Interviewer: What surface does this nanobody cover?

Designer: A patch of helices and neighbouring strands on an MntA family adenylyltransferase, the antitoxin of a type VII toxin-antitoxin system from Gammaproteobacteria. The structures and binding effects here are computed predictions, not experimental findings.

Interviewer: The target sequence is: MTSKQNDIIKQLKELAENNADIAVLWLYGSRAKGTEHENSDYDLAIAFKDFSLSNEDAYLRPNLLKLDIATALQYPEDKISVVDVNRAPVYLAFNIIETGVVLYTDGSNRFYTECNRVWSQLNYLQKENRLE

The starting nanobody is: QVQLVESGGGLVQAGGSLRLSCAASRRTDSIYRMAWFRQAPGKEREFVAKIFWVGGFTTYGDSVKGRFTISRDKGKNTVYLQMDSLKPEDTAVYYCAANALDDDYPPGGAYYYWGQGTQVTVSS

Backbone model:
């Protein structure tokens, strides 16, 4: 991990700590697996706290957070992606859980409940494929 | 800080079995996942197996699925890798790794605490 990447990770953790709507922040993708190139994206996933938002607002929330992150880090927005783990397809959510690393948690049990949800959903889909 | 101590490596005949252990330093309730990786000379590091500390969900690399079993003993802060039906291509240095939900990032690692590695050699 480069010194620049280490600094970016520290800033991401601080941003998450200062955002009351974030329960868990993951880094996933090539940077989490250690297969990144210098120009690889920062692939971020969030477990958000506020479930009272409209569908439209919940849909937009990850992109708005991406823009805030890009501004705060002075980093190109097209090199940052943000995914809401509760709105992601199951296989993407599974990839985030399995290969990603947790950069921040708010101290709640949300990380474990998201893992259990995703594992249960995947197990159900695998059983359904076998039973066809 | 998490310190990892591996043991159980050695020389074994093809078709044989070996069990690796990795003990985590005491006093880290924040470890949420432990894993085994391996690296053969001239090759990239390869994921072998991982286990989530709470819940016990396991995942295996394709090359070892069905032959290797990862398990944990919460009381000893230890994970194990049971390696059965060993092949010469399993020859590698095996590394234990851990992820924690703490405020510090591991030095020199991309979000993992790493053990020093243990050599496994499988003769034909």
């Amino acid at each position: 991990m480069t010194s620049k990447q280490n600094d970016i990770i520290k800033q991401l953790k601080e941003l998450a700590e200062n955002n009351a709507d974030i329960a868990v922040l993951w880094l996933y993708g090539s940077r989490a697996k250690g297969t990144e190139h210098e120009n690889s994206d920062y692939d971020l996933a969030i477990a958000f706290k506020d479930f009272s938002l409209s569908n439209e607002d919940a849909y937009l929330r990850p992109n708005l957070l991406k823009l805030d992150i890009a501004t705060a880090l002075q980093y190109p927005e097209d090199k940052i992606s943000v995914v809401d783990v509760n709105r992601a397809p199951v296989y993407l959510a599974f990839n985030i859980i399995e290969t990603g690393v947790v950069l921040y948690t708010d101290g709640s049990n949300r990380f474990y409940t998201e893992c259990n949800r995703v594992w249960s959903q995947l197990n159900y889909l695998q059983k359904e494929n076998r039973l066809e | 800080q998490v310190q990892l101590v591996e043991s159980g490596g050695g020389l074994v005949q093809a078709g044989g079995s070996l069990r690796l252990s990795c003990a985590a330093s005491r006093r880290t309730d924040s470890i949420y996942r432990m894993a085994w990786f391996r690296q053969a000379p001239g090759k990239e590091r390869e994921f072998v197996a991982k286990i989530f500390w709470v819940g016990g969900f396991t995942t295996y690399g394709d090359s070892v699925k069905g032959r290797f079993t990862i398990s944990r003993d919460k009381g000893k802060n230890t994970v194990y890798l049971q390696m059965d039906s060993l092949k010469p291509e399993d020859t590698a240095v095996y590394y234990c790794a851990a992820n924690a939900l703490d405020d510090d990032y591991p030095p020199g690692g991309a979000y993992y605490y790493w053990g020093q590695g243990t050599q496994v050699t499988v003769s034909s």

Numbering is sequential along each chain, not by an antibody scheme. Briefly: F52->L with D102->G, and binding?

Designer: The pair improves predicted binding, giving a new working design. In CDR2, F52 lay against target I97, E98 and W119; leucine keeps E98 and meets F94. In CDR3, glycine gives up a faint contact with target K13. Binder V54 gains target C115, while binder Y111 loses target I9. Neither mutation can take sole credit.

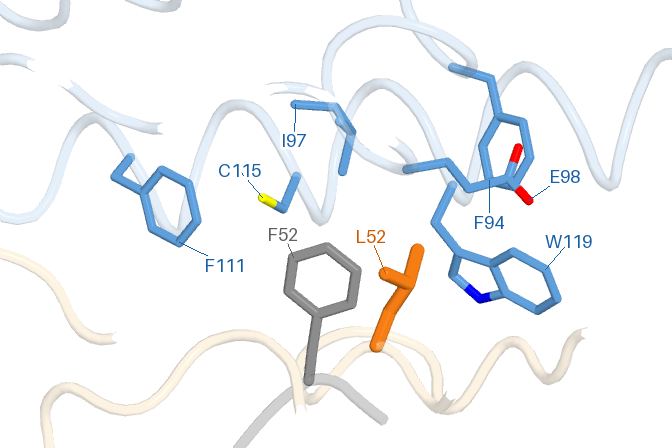
F52->L near target F94, I97, E98 and W119, with the old side chain gray, the new one orange and target residues blue. Each close-up shows one of several predicted models, with close polar atoms joined by dashes; the text goes by what most predictions agree on, which may be fewer bonds.

Interviewer: Rate L101->P as positive, negative or null for affinity.

Designer: Strongly negative, by prediction, so it is dropped. L101 in CDR3 rests on target V102, F111 and Y112, and the variant cannot be placed reliably. Proline restricts the backbone, which may be costly in this particular sequence context.

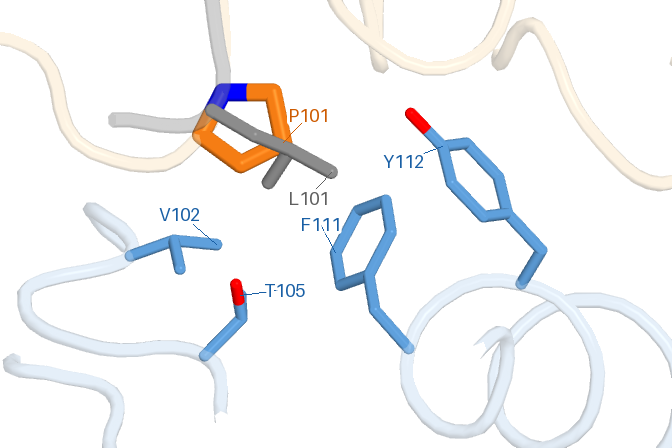
L101->P beside target V102, T105, F111 and Y112.

Interviewer: Is a variant combining G55->I, L101->P and G109->D worse at binding than the working design?

Designer: No, it is predicted to be better, and all three stay. In CDR2, I55 reaches target C115 and W119, where glycine made no lasting contact. P101 meets target V102 and T105, and D109 loses glycine's glancing contacts. The binder shifts, losing its T59 hydrogen bond to target E98. Added hydrophobic packing may offset the proline, but this step doesn't separate the effects.

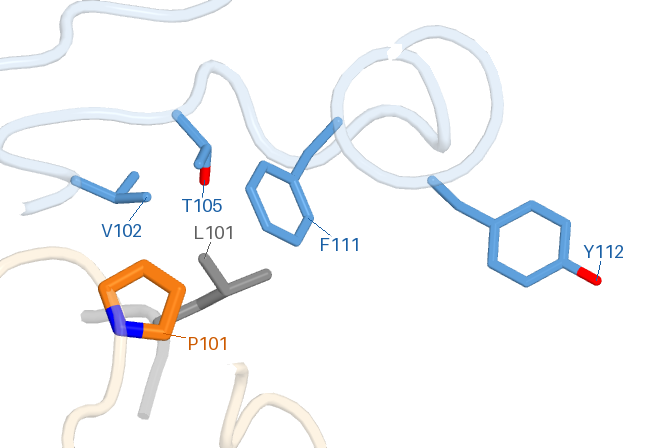
L101->P with target V102, T105, F111 and Y112.

Interviewer: What do Y32->F and R33->P do to binding?

Designer: They impair it severely in the model and are discarded. In CDR1, Y32 hydrogen-bonds to the target backbone at V102, and R33 does so at E98 and G100. The variant has no dependable pose. Losing the hydroxyl and guanidinium groups could explain that, as could proline distorting the loop.

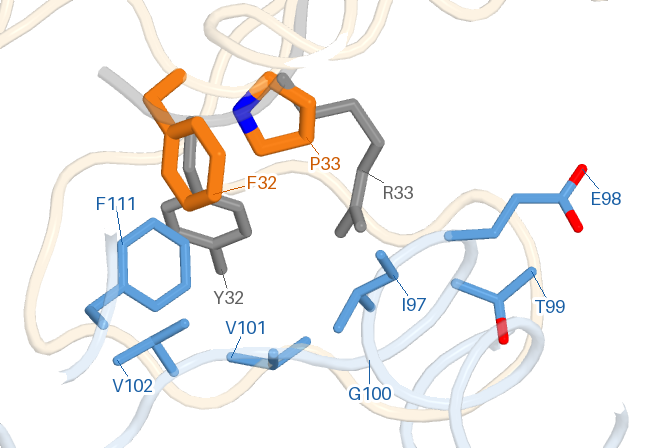
Y32->F and R33->P laid onto the earlier pose, near target E98, G100, V102 and F111.

Interviewer: How would you rate P107->S for affinity?

Designer: Positive in the prediction, so it stays. This CDR3 proline had no steady contact, and serine only brushes target A32, K33, G34 and V101. The pose shifts: binder S30 gains a backbone hydrogen bond to target Y112, and binder Y32 switches its bond from target V102 to I97. The benefit may be indirect, through a less constrained loop.

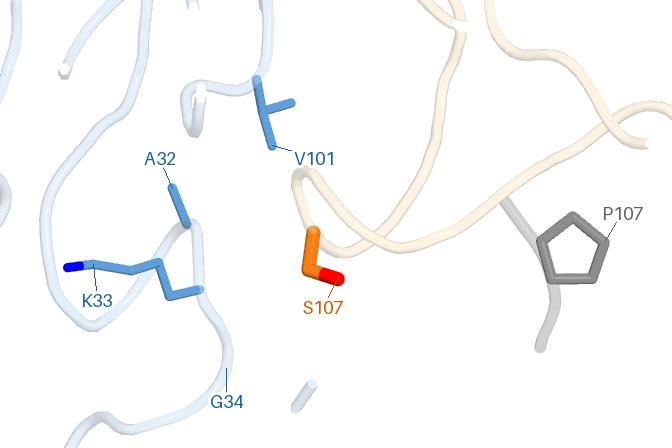
P107->S near target A32, K33, G34 and V101, with the old binder laid onto the new pose.

Interviewer: Is binding worse with D29->V, L52->I and S107->A?

Designer: Yes, it is computed to be far worse, and none is kept. In CDR1, V29 loses aspartate's packing and backbone hydrogen bond with target Y112. I52 retains target E98 but not I97, which leucine now touches. A107 remains peripheral. Either loss could matter.

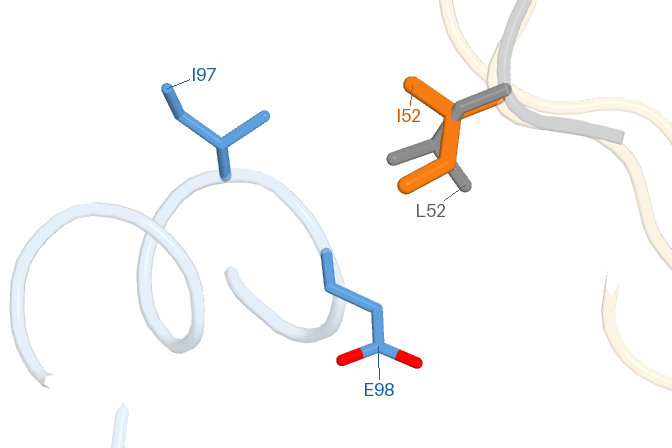
L52->I beside target I97 and E98.

Interviewer: Briefly: K50->F and binding?

Designer: A large predicted loss, so lysine stays. K50 in CDR2 began with a salt bridge to target E98 but now only grazes it. That weak contact doesn't explain why the variant lacks a reliable pose; perhaps an aromatic ring fits poorly beside the acidic side chain.

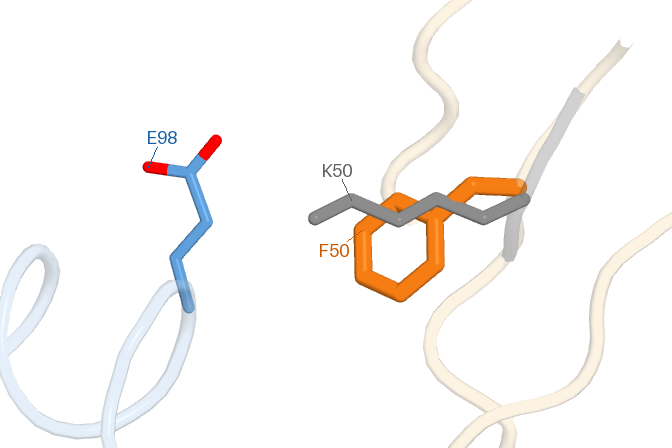
K50->F laid onto the earlier pose, beside target E98.

Interviewer: Positive, negative or null for P101->L, D103->W and P106->Y?

Designer: Null, or nearly so, for predicted affinity, and the working design stands. L101 adds target T105 to V102 and F111. Replacing residues that hardly touched, W103 makes a backbone hydrogen bond to target K13 and Y106 meets target K10. But binder S30 and G102 lose their bonds to target Y112 and V102, so gains and losses may cancel.

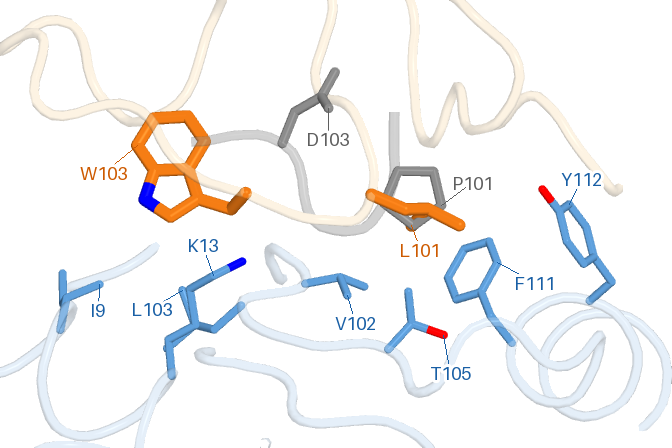
P101->L and D103->W among target K13, V102, T105 and F111.

Interviewer: Does V54->L with Y105->F bind worse than the working design?

Designer: Yes, much worse as modelled, and both are dropped. L54 keeps target Y112 but trades C115 for N116, while F105 loses tyrosine's contact with target V101. Binder S30 also loses its bond to target Y112. Extra bulk or the missing hydroxyl could be responsible.

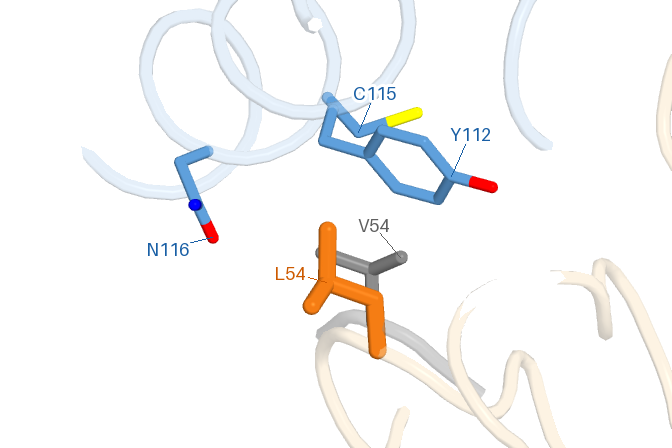
V54->L near target Y112, C115 and N116.

Interviewer: And the effect of L52->P with D103->N?

Designer: Predicted binding falls sharply, so neither stays. L52 sits against target I97 and E98, whereas D103 only skims target V102. No convincing pose emerges. Proline disrupting CDR2 is plausible, but the mutations aren't tested separately.

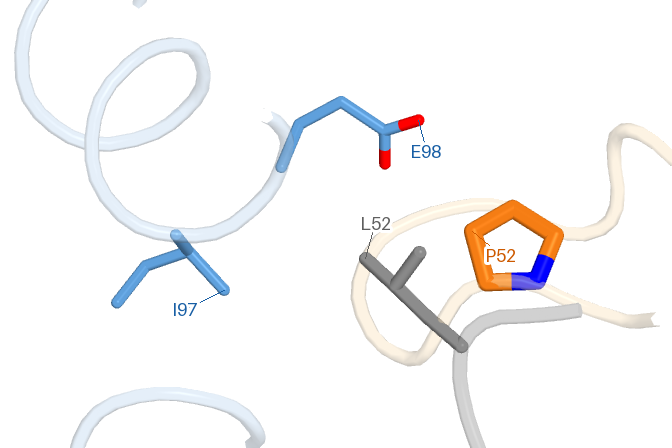
L52->P beside target I97 and E98.

Interviewer: Rate S107->D for affinity.

Designer: Negative, the model suggests, so serine remains. Its light contacts with target A32 through G34 and V101 give way to a faint touch on target M1. A charged group may be harder to accommodate there, though such slight contacts settle little.

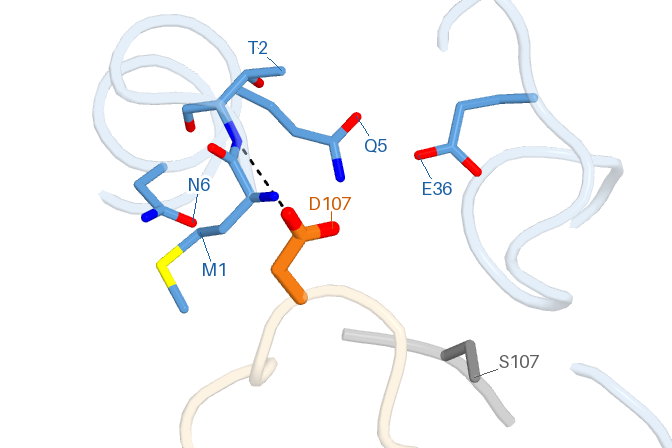
S107->D near target M1, T2, Q5, N6 and E36, with the old binder laid onto the new pose.

Interviewer: Is the variant with R33->L, G102->T and Y105->K a worse binder?

Designer: Yes, far worse by prediction, and it is set aside. R33 bonds to the target backbone at I97, E98 and G100, G102 pairs backbone to backbone with target V102, and Y105 lies against target V101. Leucine cannot make arginine's side-chain bonds, but with three mutations and no trustworthy pose, the cause stays open.

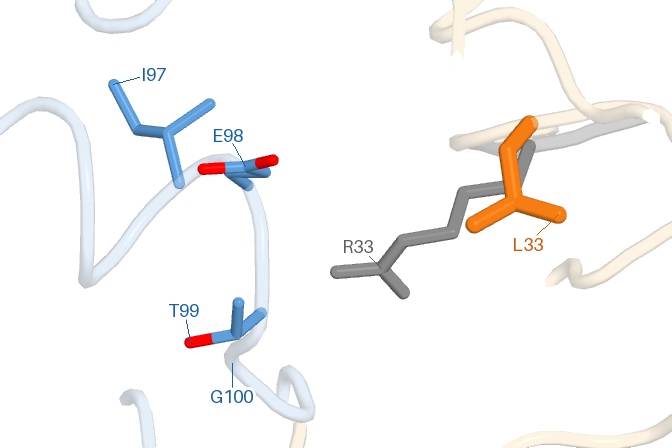
R33->L laid onto the earlier pose, near target I97, E98, T99 and G100.

Interviewer: Briefly: G108->A and binding?

Designer: It improves predicted binding and joins the working design. This CDR3 residue keeps its backbone hydrogen bond with target A32 and now also contacts target T99. Binder Y32 gains a hydrogen bond to target W26, though binder L52 loses target I97. The added methyl probably fills a small space without disturbing the backbone pairing.

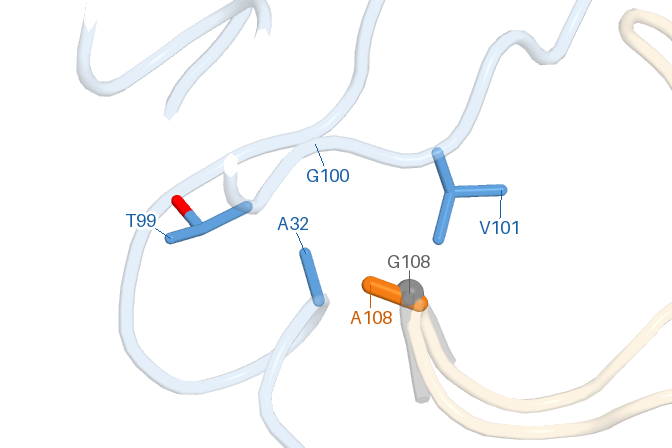
G108->A among target A32, T99, G100 and V101.

Interviewer: Is I55->L positive, negative or null?

Designer: Strongly negative for computed affinity, so isoleucine stays. I55 nestles against target C115 and W119, with a backbone hydrogen bond to W119, while the leucine variant finds no assured placement. The two are similarly hydrophobic and equal in size, so the branching probably matters.

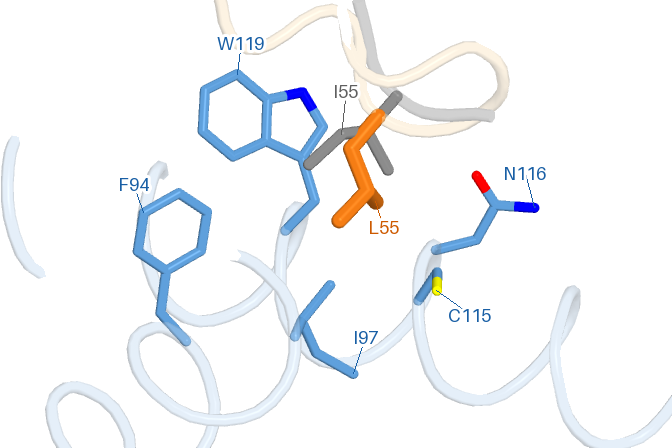
I55->L laid onto the earlier pose, near target F94, C115 and W119.

Interviewer: Is the P106->V variant worse at binding?

Designer: Yes, it is expected to be far worse, and proline is retained. P106 only brushes target M1 and R31, yet the variant cannot be positioned with confidence. The contacts don't explain this; proline may help shape CDR3.

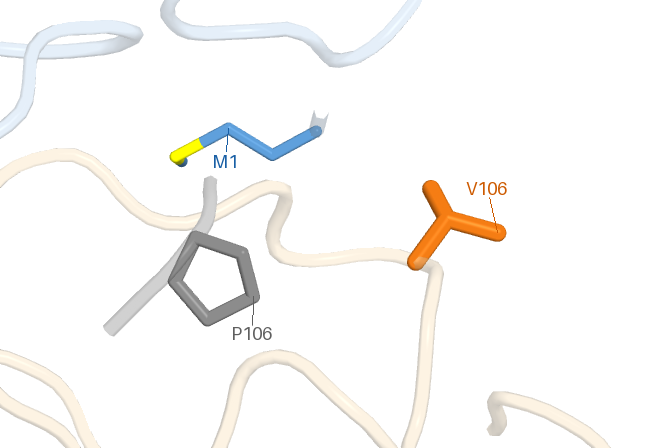
P106->V laid onto the earlier pose, beside target M1.

Interviewer: Which design is best overall?

Designer: The one carrying F52->L, G55->I, L101->P, D102->G, P107->S, G108->A and G109->D. It is predicted to bind far better than the start, with a confidently modelled interface.

Its sequence is: QVQLVESGGGLVQAGGSLRLSCAASRRTDSIYRMAWFRQAPGKEREFVAKILWVIGFTTYGDSVKGRFTISRDKGKNTVYLQMDSLKPEDTAVYYCAANAPGDDYPSADAYYYWGQGTQVTVSS

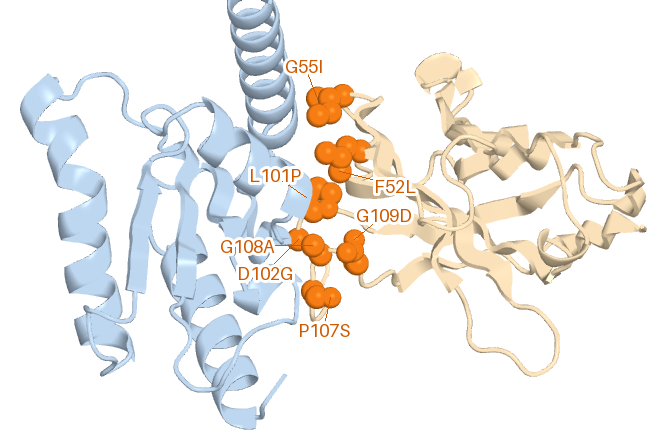
The final complex, with the target pale blue, the binder pale orange and side chains that differ from the start as orange spheres.

Interviewer: What does this target want from a binder?

Designer: The predictions favor hydrogen-bonding side chains in CDR1, with Y32 and R33 reaching the target backbone at I97, E98 and G100. In CDR2 they favor closely fitted hydrophobic residues, L52, V54, I55 and F57, against target F94, E98, Y112, C115 and W119. In CDR3 they favor small residues, G102 and A108, pairing with the backbone of target V102 and A32, plus Y105 against target V101 and serine at binder position 107. Binder D104 adds a salt bridge to target K13, though no step tests it.

They disfavor stripping CDR1's polar groups, and putting phenylalanine at binder position 50, leucine at 55, valine at 106 or aspartate at 107. Context also matters: proline at binder position 101 is costly as a lone mutation, yet belongs to a favored combination.